# Binding the mixed surface of ribosomal protein bS6

How does a small helical protein hold a surface that is greasy in one place and strongly charged in the next? The target is bS6 from the Bacteroidota/Chlorobiota group, a protein of the small ribosomal subunit. Its strands offer aromatic and aliphatic side chains ringed by lysine, arginine and glutamate, so a binder must bury oil without stranding charge. All structures and outcomes below are computed, not measured in the laboratory.

Target sequence: MLSKKFYESYVIFDGNLDDSAIEDLIKKYESLFSKNEIDVVNIVRIGRKRLAYEIKRKVNGFYVCFEINSPPGLITKLERAYILDENILRYLTIFVSAKTLAEKDEHFKHKAIMQAKFEDTKAKELKEELEKSAELEKTADNENNESESSKEKAL

Starting binder sequence: MSAEEQEARRNRAYARMLVFELEAGKKPFEENPSEVERLRELYLEAARLAGVEPSEELIENALKSPEGARALADHQISMLRSWLEANQ

In the starting model, binder helix 1 lies across the target's strands. Met17 and Phe20 cover nonpolar side chains, while Arg9 pairs with target Glu67. Helix 2 adds Arg38, Glu41 and Glu45 near target Arg50 and Lys49. This design is the first template.

## Helix 1 across the strands

Problem: Binder Arg16, on helix 1, packs on target Tyr10 but sits close to target Lys104, a like charge. What does the shorter, neutral side chain of Arg16Asn do here?

Solution: Predicted affinity rises, and the mutant becomes the template. Asn16 hydrogen-bonds to Tyr10 and packs on Tyr10 and Ile94. The binder also shifts, with Glu21 now bonding to the backbone of Ala52 and Phe29 packing on Ala52. Relief from Lys104 may help, but the shift prevents a clean assignment.

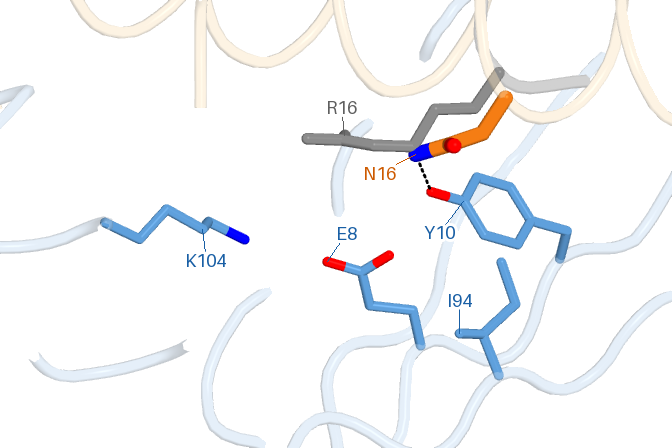
Arg16Asn, with the old side chain gray, the new one orange and target residues Glu8, Tyr10, Ile94 and Lys104 blue. In every panel, a dashed line is a polar contact in that particular model; the text goes by what most predictions agree on, which may be fewer bonds.

Problem: Binder Glu21 packs on target Ala52 and Tyr63 and hydrogen-bonds to both Tyr63 and the backbone of Ala52. Can this site take the opposite charge, as in Glu21Arg?

Solution: Predicted binding is sharply reduced, and the template stays. The model finds no reliable placement for the mutant, so Glu21's contacts cannot be assumed to survive. A likely reason is that a positive side chain suits a neighborhood containing Lys49 and Arg50 poorly.

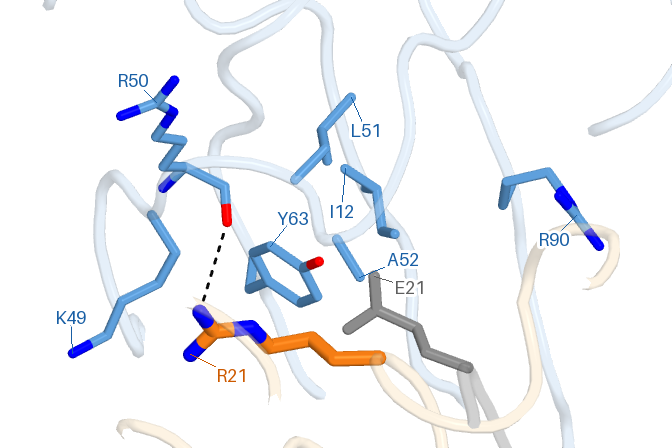
Glu21Arg, with target residues Ile12, Lys49, Arg50, Leu51, Ala52, Tyr63 and Arg90.

Problem: Binder Arg10 lies along target Val44, Arg45 and Ile46. Is its charge dispensable if a long, nonpolar chain replaces it, as in Arg10Met?

Solution: The mutant ranks far worse and is set aside. Met10 still packs on Arg45 and Ile46 but loses Val44, and neighboring Tyr14 loses Tyr63. Chain length and oiliness alone apparently do not replace arginine, though the contacts show no partner for its charge.

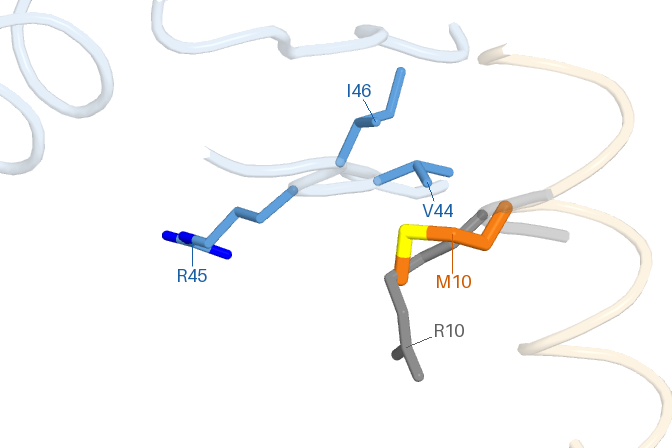
Arg10Met, with target residues Val44, Arg45 and Ile46.

Problem: The same residue can also be made short and negative. Does Arg10Asp gain from facing target Arg45?

Solution: No; the substitution is predicted to diminish binding severely, and the template is kept. No dependable pose emerges. Aspartate is probably too short to cover the surface that arginine spans, and a nearby opposite charge does not make up for it.

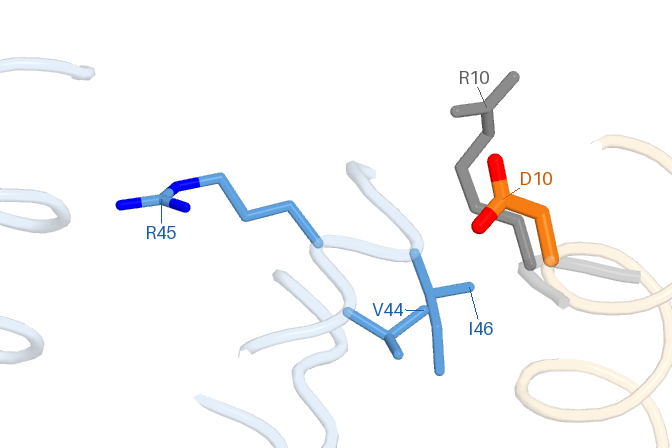
Arg10Asp laid onto the earlier design's pose, with target residues Val44, Arg45 and Ile46.

Problem: Three sites change together in Asn16Arg, Phe20Met and Arg38Ser. Asn16 bonds to target Tyr10, Phe20 covers Arg90 and Leu92, and Arg38 on helix 2 bonds to the backbones of Arg50 and Leu51. Can the interface absorb all three?

Solution: Predicted affinity falls steeply, leaving the template as it was. Arg16 gains a salt bridge with Glu8 but again nears Lys104. Met20 still packs on Arg90 and Leu92, while Ser38 keeps only contacts with Arg50. Met17 also loses Leu92. The loss belongs to the trio; this mutant cannot divide the blame.

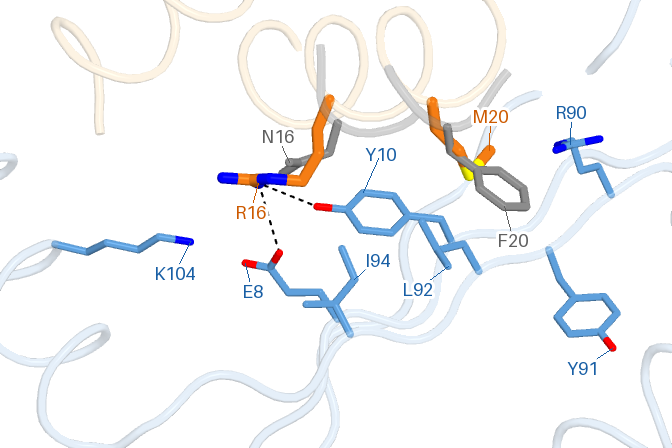
Phe20Met and Asn16Arg, with target residues Glu8, Tyr10, Arg90, Tyr91, Leu92, Ile94 and Lys104.

## Helix 2 beside the Arg50 loop

Problem: Arg38 reaches over target Ala52 and bonds to the backbones of Arg50 and Leu51, despite lying near Arg50's like charge. What happens when Arg38Ser is made alone?

Solution: The mutant ranks worse, a plain loss, and is not carried forward. Ser38 hydrogen-bonds to Arg50 but gives up the backbone bonds and the packing on Ala52. Glu35 gains a bond to the backbone of Glu54, without rescuing the result. Serine's short reach is the probable weakness.

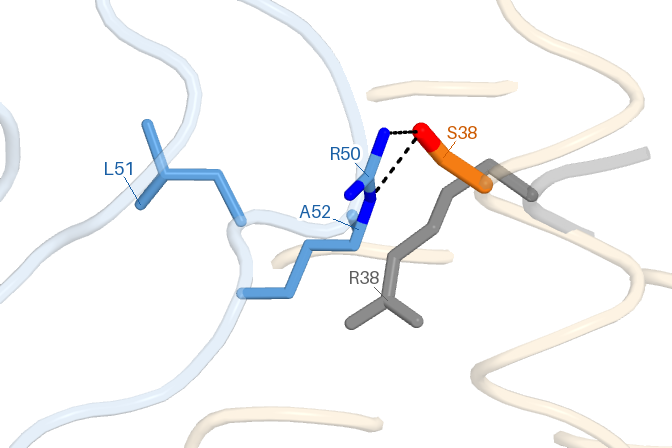
Arg38Ser, with target residues Arg50, Leu51 and Ala52.

## The nonpolar center

Problem: Binder Met17 sits amid target Tyr10, Ile12, Tyr63 and Leu92. Would an aromatic ring with a hydroxyl, Met17Tyr, fill this space better?

Solution: Predicted binding is much reduced, and the template holds. Tyr17 keeps Tyr10, Tyr63 and Leu92 but loses Ile12. The pose moves, costing Asn16 its bond to Tyr10, while Phe20 gains Ile94. The bulkier, rigid ring seems to fit less well than flexible methionine.

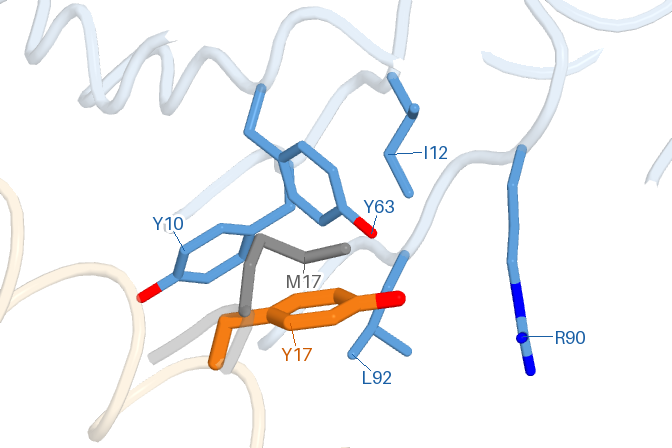
Met17Tyr, with target residues Tyr10, Ile12, Tyr63, Arg90 and Leu92.

Problem: Met17Phe offers a ring without the hydroxyl, here joined by Glu35Leu and Arg38Glu on helix 2. Glu35 packs on target Tyr53 near Glu54, and Arg38 grips the Arg50 loop. Does this combination hold?

Solution: It ranks far worse, so the template is unchanged. The model does not settle on a trustworthy pose, and no new contacts can be read. With three substitutions made at once, the failure cannot be pinned on Phe17, Leu35 or Glu38.

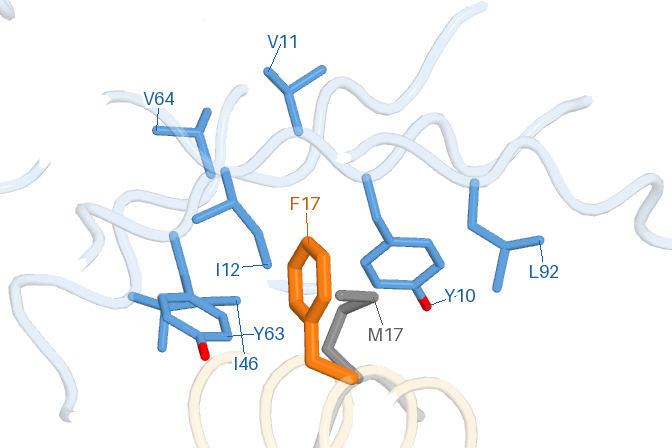
Met17Phe, with target residues Tyr10, Val11, Ile12, Ile46, Tyr63, Val64 and Leu92.

Problem: Arg10 comes up again, now with a longer acid. Can Arg10Glu reach what aspartate may be too short to reach?

Solution: Predicted affinity drops heavily, and Arg10 remains. Glu10 packs on Val44 alone, losing Arg45 and Ile46. Neither the negative charge nor the extra length restores arginine's broad coverage.

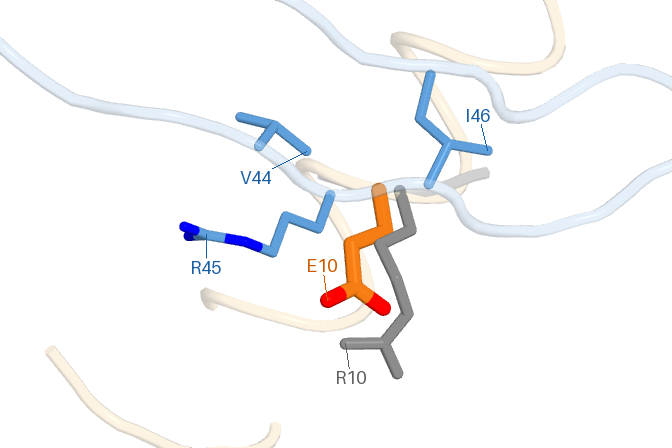
Arg10Glu, with target residues Val44, Arg45 and Ile46.

Problem: Binder Phe20 spreads over target Arg90 and Leu92. Is a small, branched nonpolar residue enough, as in Phe20Val?

Solution: The substitution is predicted to weaken binding greatly, and the template persists. Val20 touches Leu92 but no longer Arg90, and Met17 loses Leu92 too. Valine is probably too small to cover the patch.

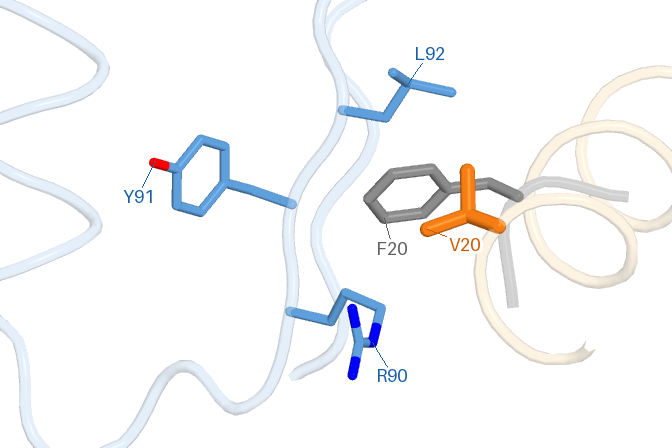
Phe20Val, with target residues Arg90, Tyr91 and Leu92.

## The charged edge of helix 1

Problem: Binder Arg12 has one noted neighbor, target Lys104, which carries the same charge. Does reversing the binder's charge with Arg12Glu turn repulsion into attraction?

Solution: Predicted binding worsens dramatically, and the template is retained. The expected pairing never appears in a reliable pose. The contacts do not explain why, but removing one apparent repulsion is clearly no guarantee of a gain.

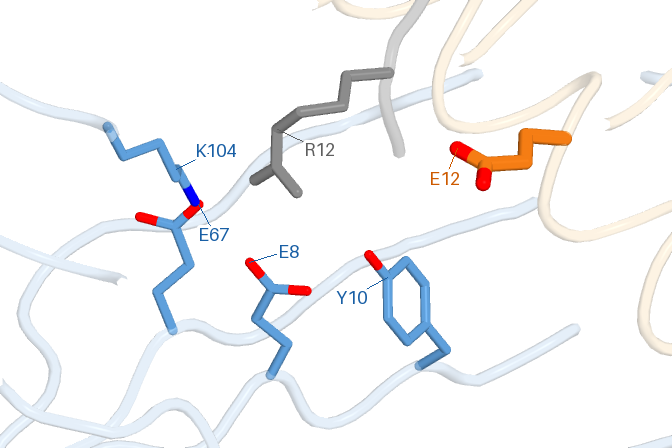
Arg12Glu laid onto the earlier design's pose, with target residues Glu8, Tyr10, Glu67 and Lys104.

## The end of helix 1 at Tyr53

Problem: Binder Pro28, near the end of helix 1, packs on target Tyr53. Can a long, charged chain take over, as in Pro28Lys?

Solution: Predicted affinity improves, and this mutant is the new template. Lys28 still packs on Tyr53, even as Glu35 loses that ring and Gln88 loses Lys104. Lysine's long carbon chain can plausibly cover the ring while its charge stays in water.

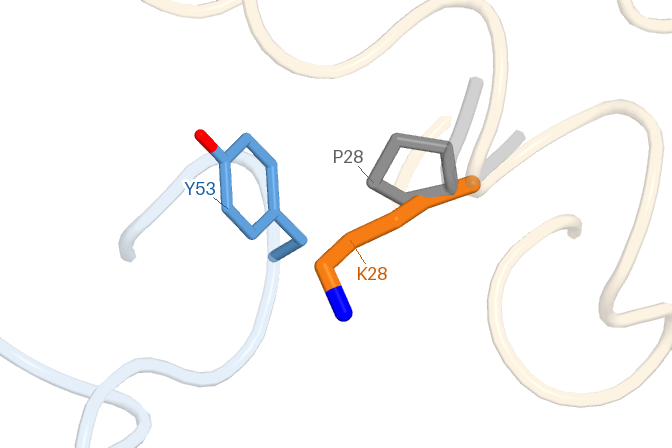
Pro28Lys, with target residue Tyr53.

Problem: Nearby Gly25 makes only slight contact with Tyr53. Would a large nonpolar side chain, Gly25Ile, put the space to use?

Solution: The mutant ranks far worse, and Gly25 stays. Ile25 does pack on Ala52 and Tyr53, and Arg38 gains bonds to the backbones of Arg50 and Leu51. Yet Phe29 loses Ala52 and Glu45 loses its salt bridge with Lys49. The added bulk probably disturbs its surroundings.

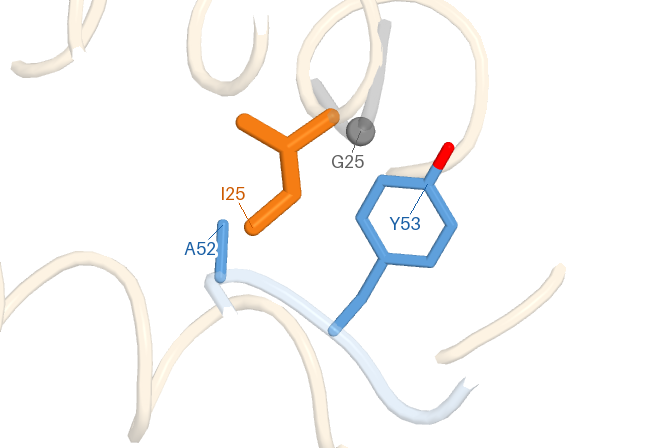
Gly25Ile, with target residues Ala52 and Tyr53.

## Aromatic contacts on the strands

Problem: Phe20 covers target Arg90 and Leu92. Does adding a hydroxyl while keeping the ring, Phe20Tyr, matter?

Solution: Predicted binding is essentially unchanged, so the template stays in place. Tyr20 packs on the same two residues. The retained ring appears to suffice, and the hydroxyl finds no noted partner.

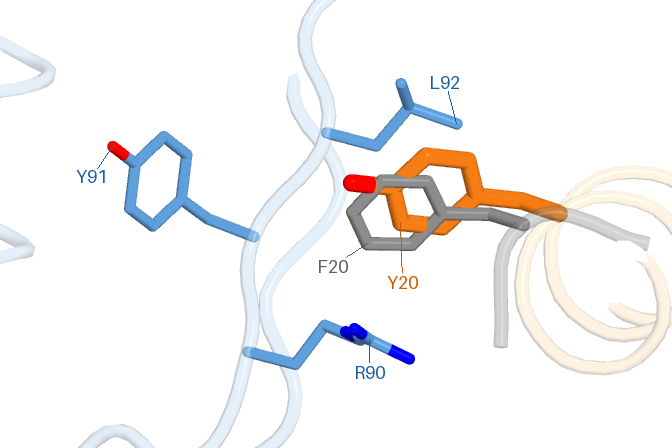
Phe20Tyr, with target residues Arg90, Tyr91 and Leu92.

Problem: Binder Tyr14 packs on target Ile46, Lys49 and Tyr63. Can a polar chain without a ring, Tyr14Gln, do the same work?

Solution: Predicted affinity falls sharply, and Tyr14 is kept. Gln14 holds only Ile46, while Arg10 loses Arg45 and Phe29 loses Ala52. New bonds from Arg38 to the backbones of Arg50 and Leu51 do not compensate. Losing the broad ring is the likeliest cause.

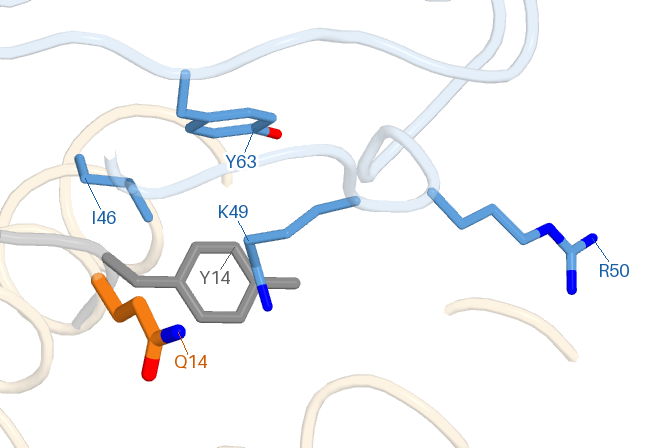
Tyr14Gln, with target residues Ile46, Lys49, Arg50 and Tyr63.

## From the Ala52 loop to the outer rim

Problem: Ala24 barely meets Tyr53 and Arg90, Phe29 packs on Ala52, and Leu44 on helix 2 has no steady target contact. What do Ala24Gln, Phe29Tyr and Leu44Glu do together?

Solution: The trio is predicted to boost binding and becomes the template. Gln24 packs on Tyr53, and Tyr29's side chain hydrogen-bonds to the backbone of Ala52. Glu44 still touches nothing steadily. Glu35 and Arg38 also gain Tyr53. Added polar reach may help, but the credit remains shared.

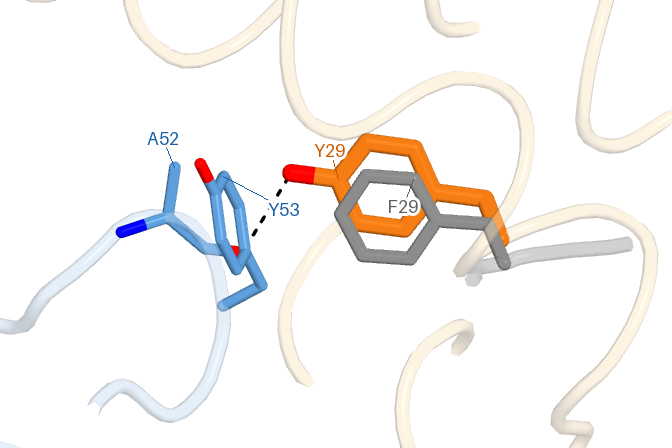
Phe29Tyr, with target residues Ala52 and Tyr53.

Problem: Glu4, near the start of helix 1, only grazes target Gln115. Does its charge count, or is Glu4Gln equivalent?

Solution: The two rank about the same, and the template does not change. Gln4 has no steady contact, and the backbone bond from Ala86 to His107 disappears. Such a marginal site offers little for a side chain to influence.

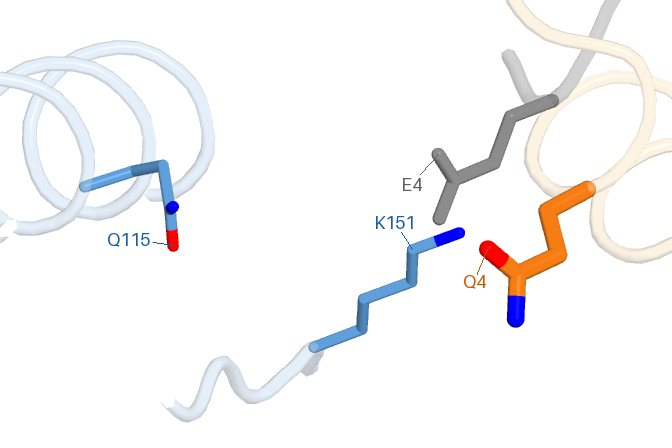
Glu4Gln, with target residues Gln115 and Lys151.

Problem: Asn16 bonds to Tyr10 in the current template. Does restoring the original residue, Asn16Arg, undo the earlier gain?

Solution: Predicted affinity is unchanged within the ranking's resolution, and Asn16 stays. Arg16 keeps its packing on Tyr10, loses the hydrogen bond and returns near Lys104. Asparagine's advantage therefore seems to depend on the rest of the design.

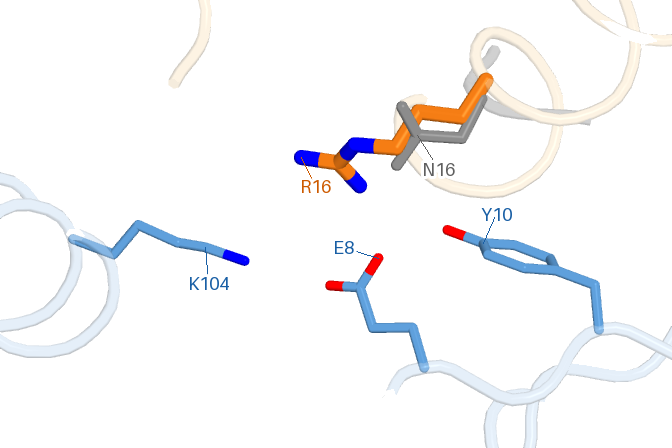
Asn16Arg, with target residues Glu8, Tyr10 and Lys104.

The best design overall combines Arg16Asn, Pro28Lys, Ala24Gln, Phe29Tyr and Leu44Glu, and ranks far better than the start.

Final binder sequence: MSAEEQEARRNRAYANMLVFELEQGKKKYEENPSEVERLRELYEEAARLAGVEPSEELIENALKSPEGARALADHQISMLRSWLEANQ

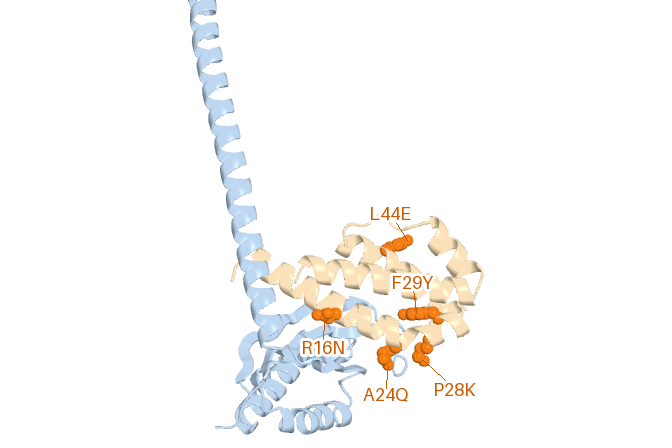
The whole final complex, with the target pale blue, the binder pale orange and the side chains that differ from the start shown as orange spheres.

## What this target wants from a binder

The predictions favor a helix 1 that matches the strands closely. Position 17 favors methionine over tyrosine; phenylalanine was tried only in company. Position 20 favors an aromatic ring, with phenylalanine and tyrosine equivalent and valine too small. Position 14 favors tyrosine over glutamine. Position 10 favors arginine: methionine, aspartate and glutamate all fail there.

Charge needs equal care. Glu21 should not become arginine, nor Arg12 glutamate, even though the latter looks inviting beside Lys104. At position 38, arginine's reach outperforms serine. Position 16 is more forgiving: asparagine helps early but ties with arginine later.

Around Tyr53 and Ala52, lysine at 28 is favored, while isoleucine at 25 is best avoided. Gln24 and Tyr29 make suitable polar contacts, but their separate value, like that of Glu44, is untested. The broad lesson is to keep the well-fitted center intact and seek gains at its rim.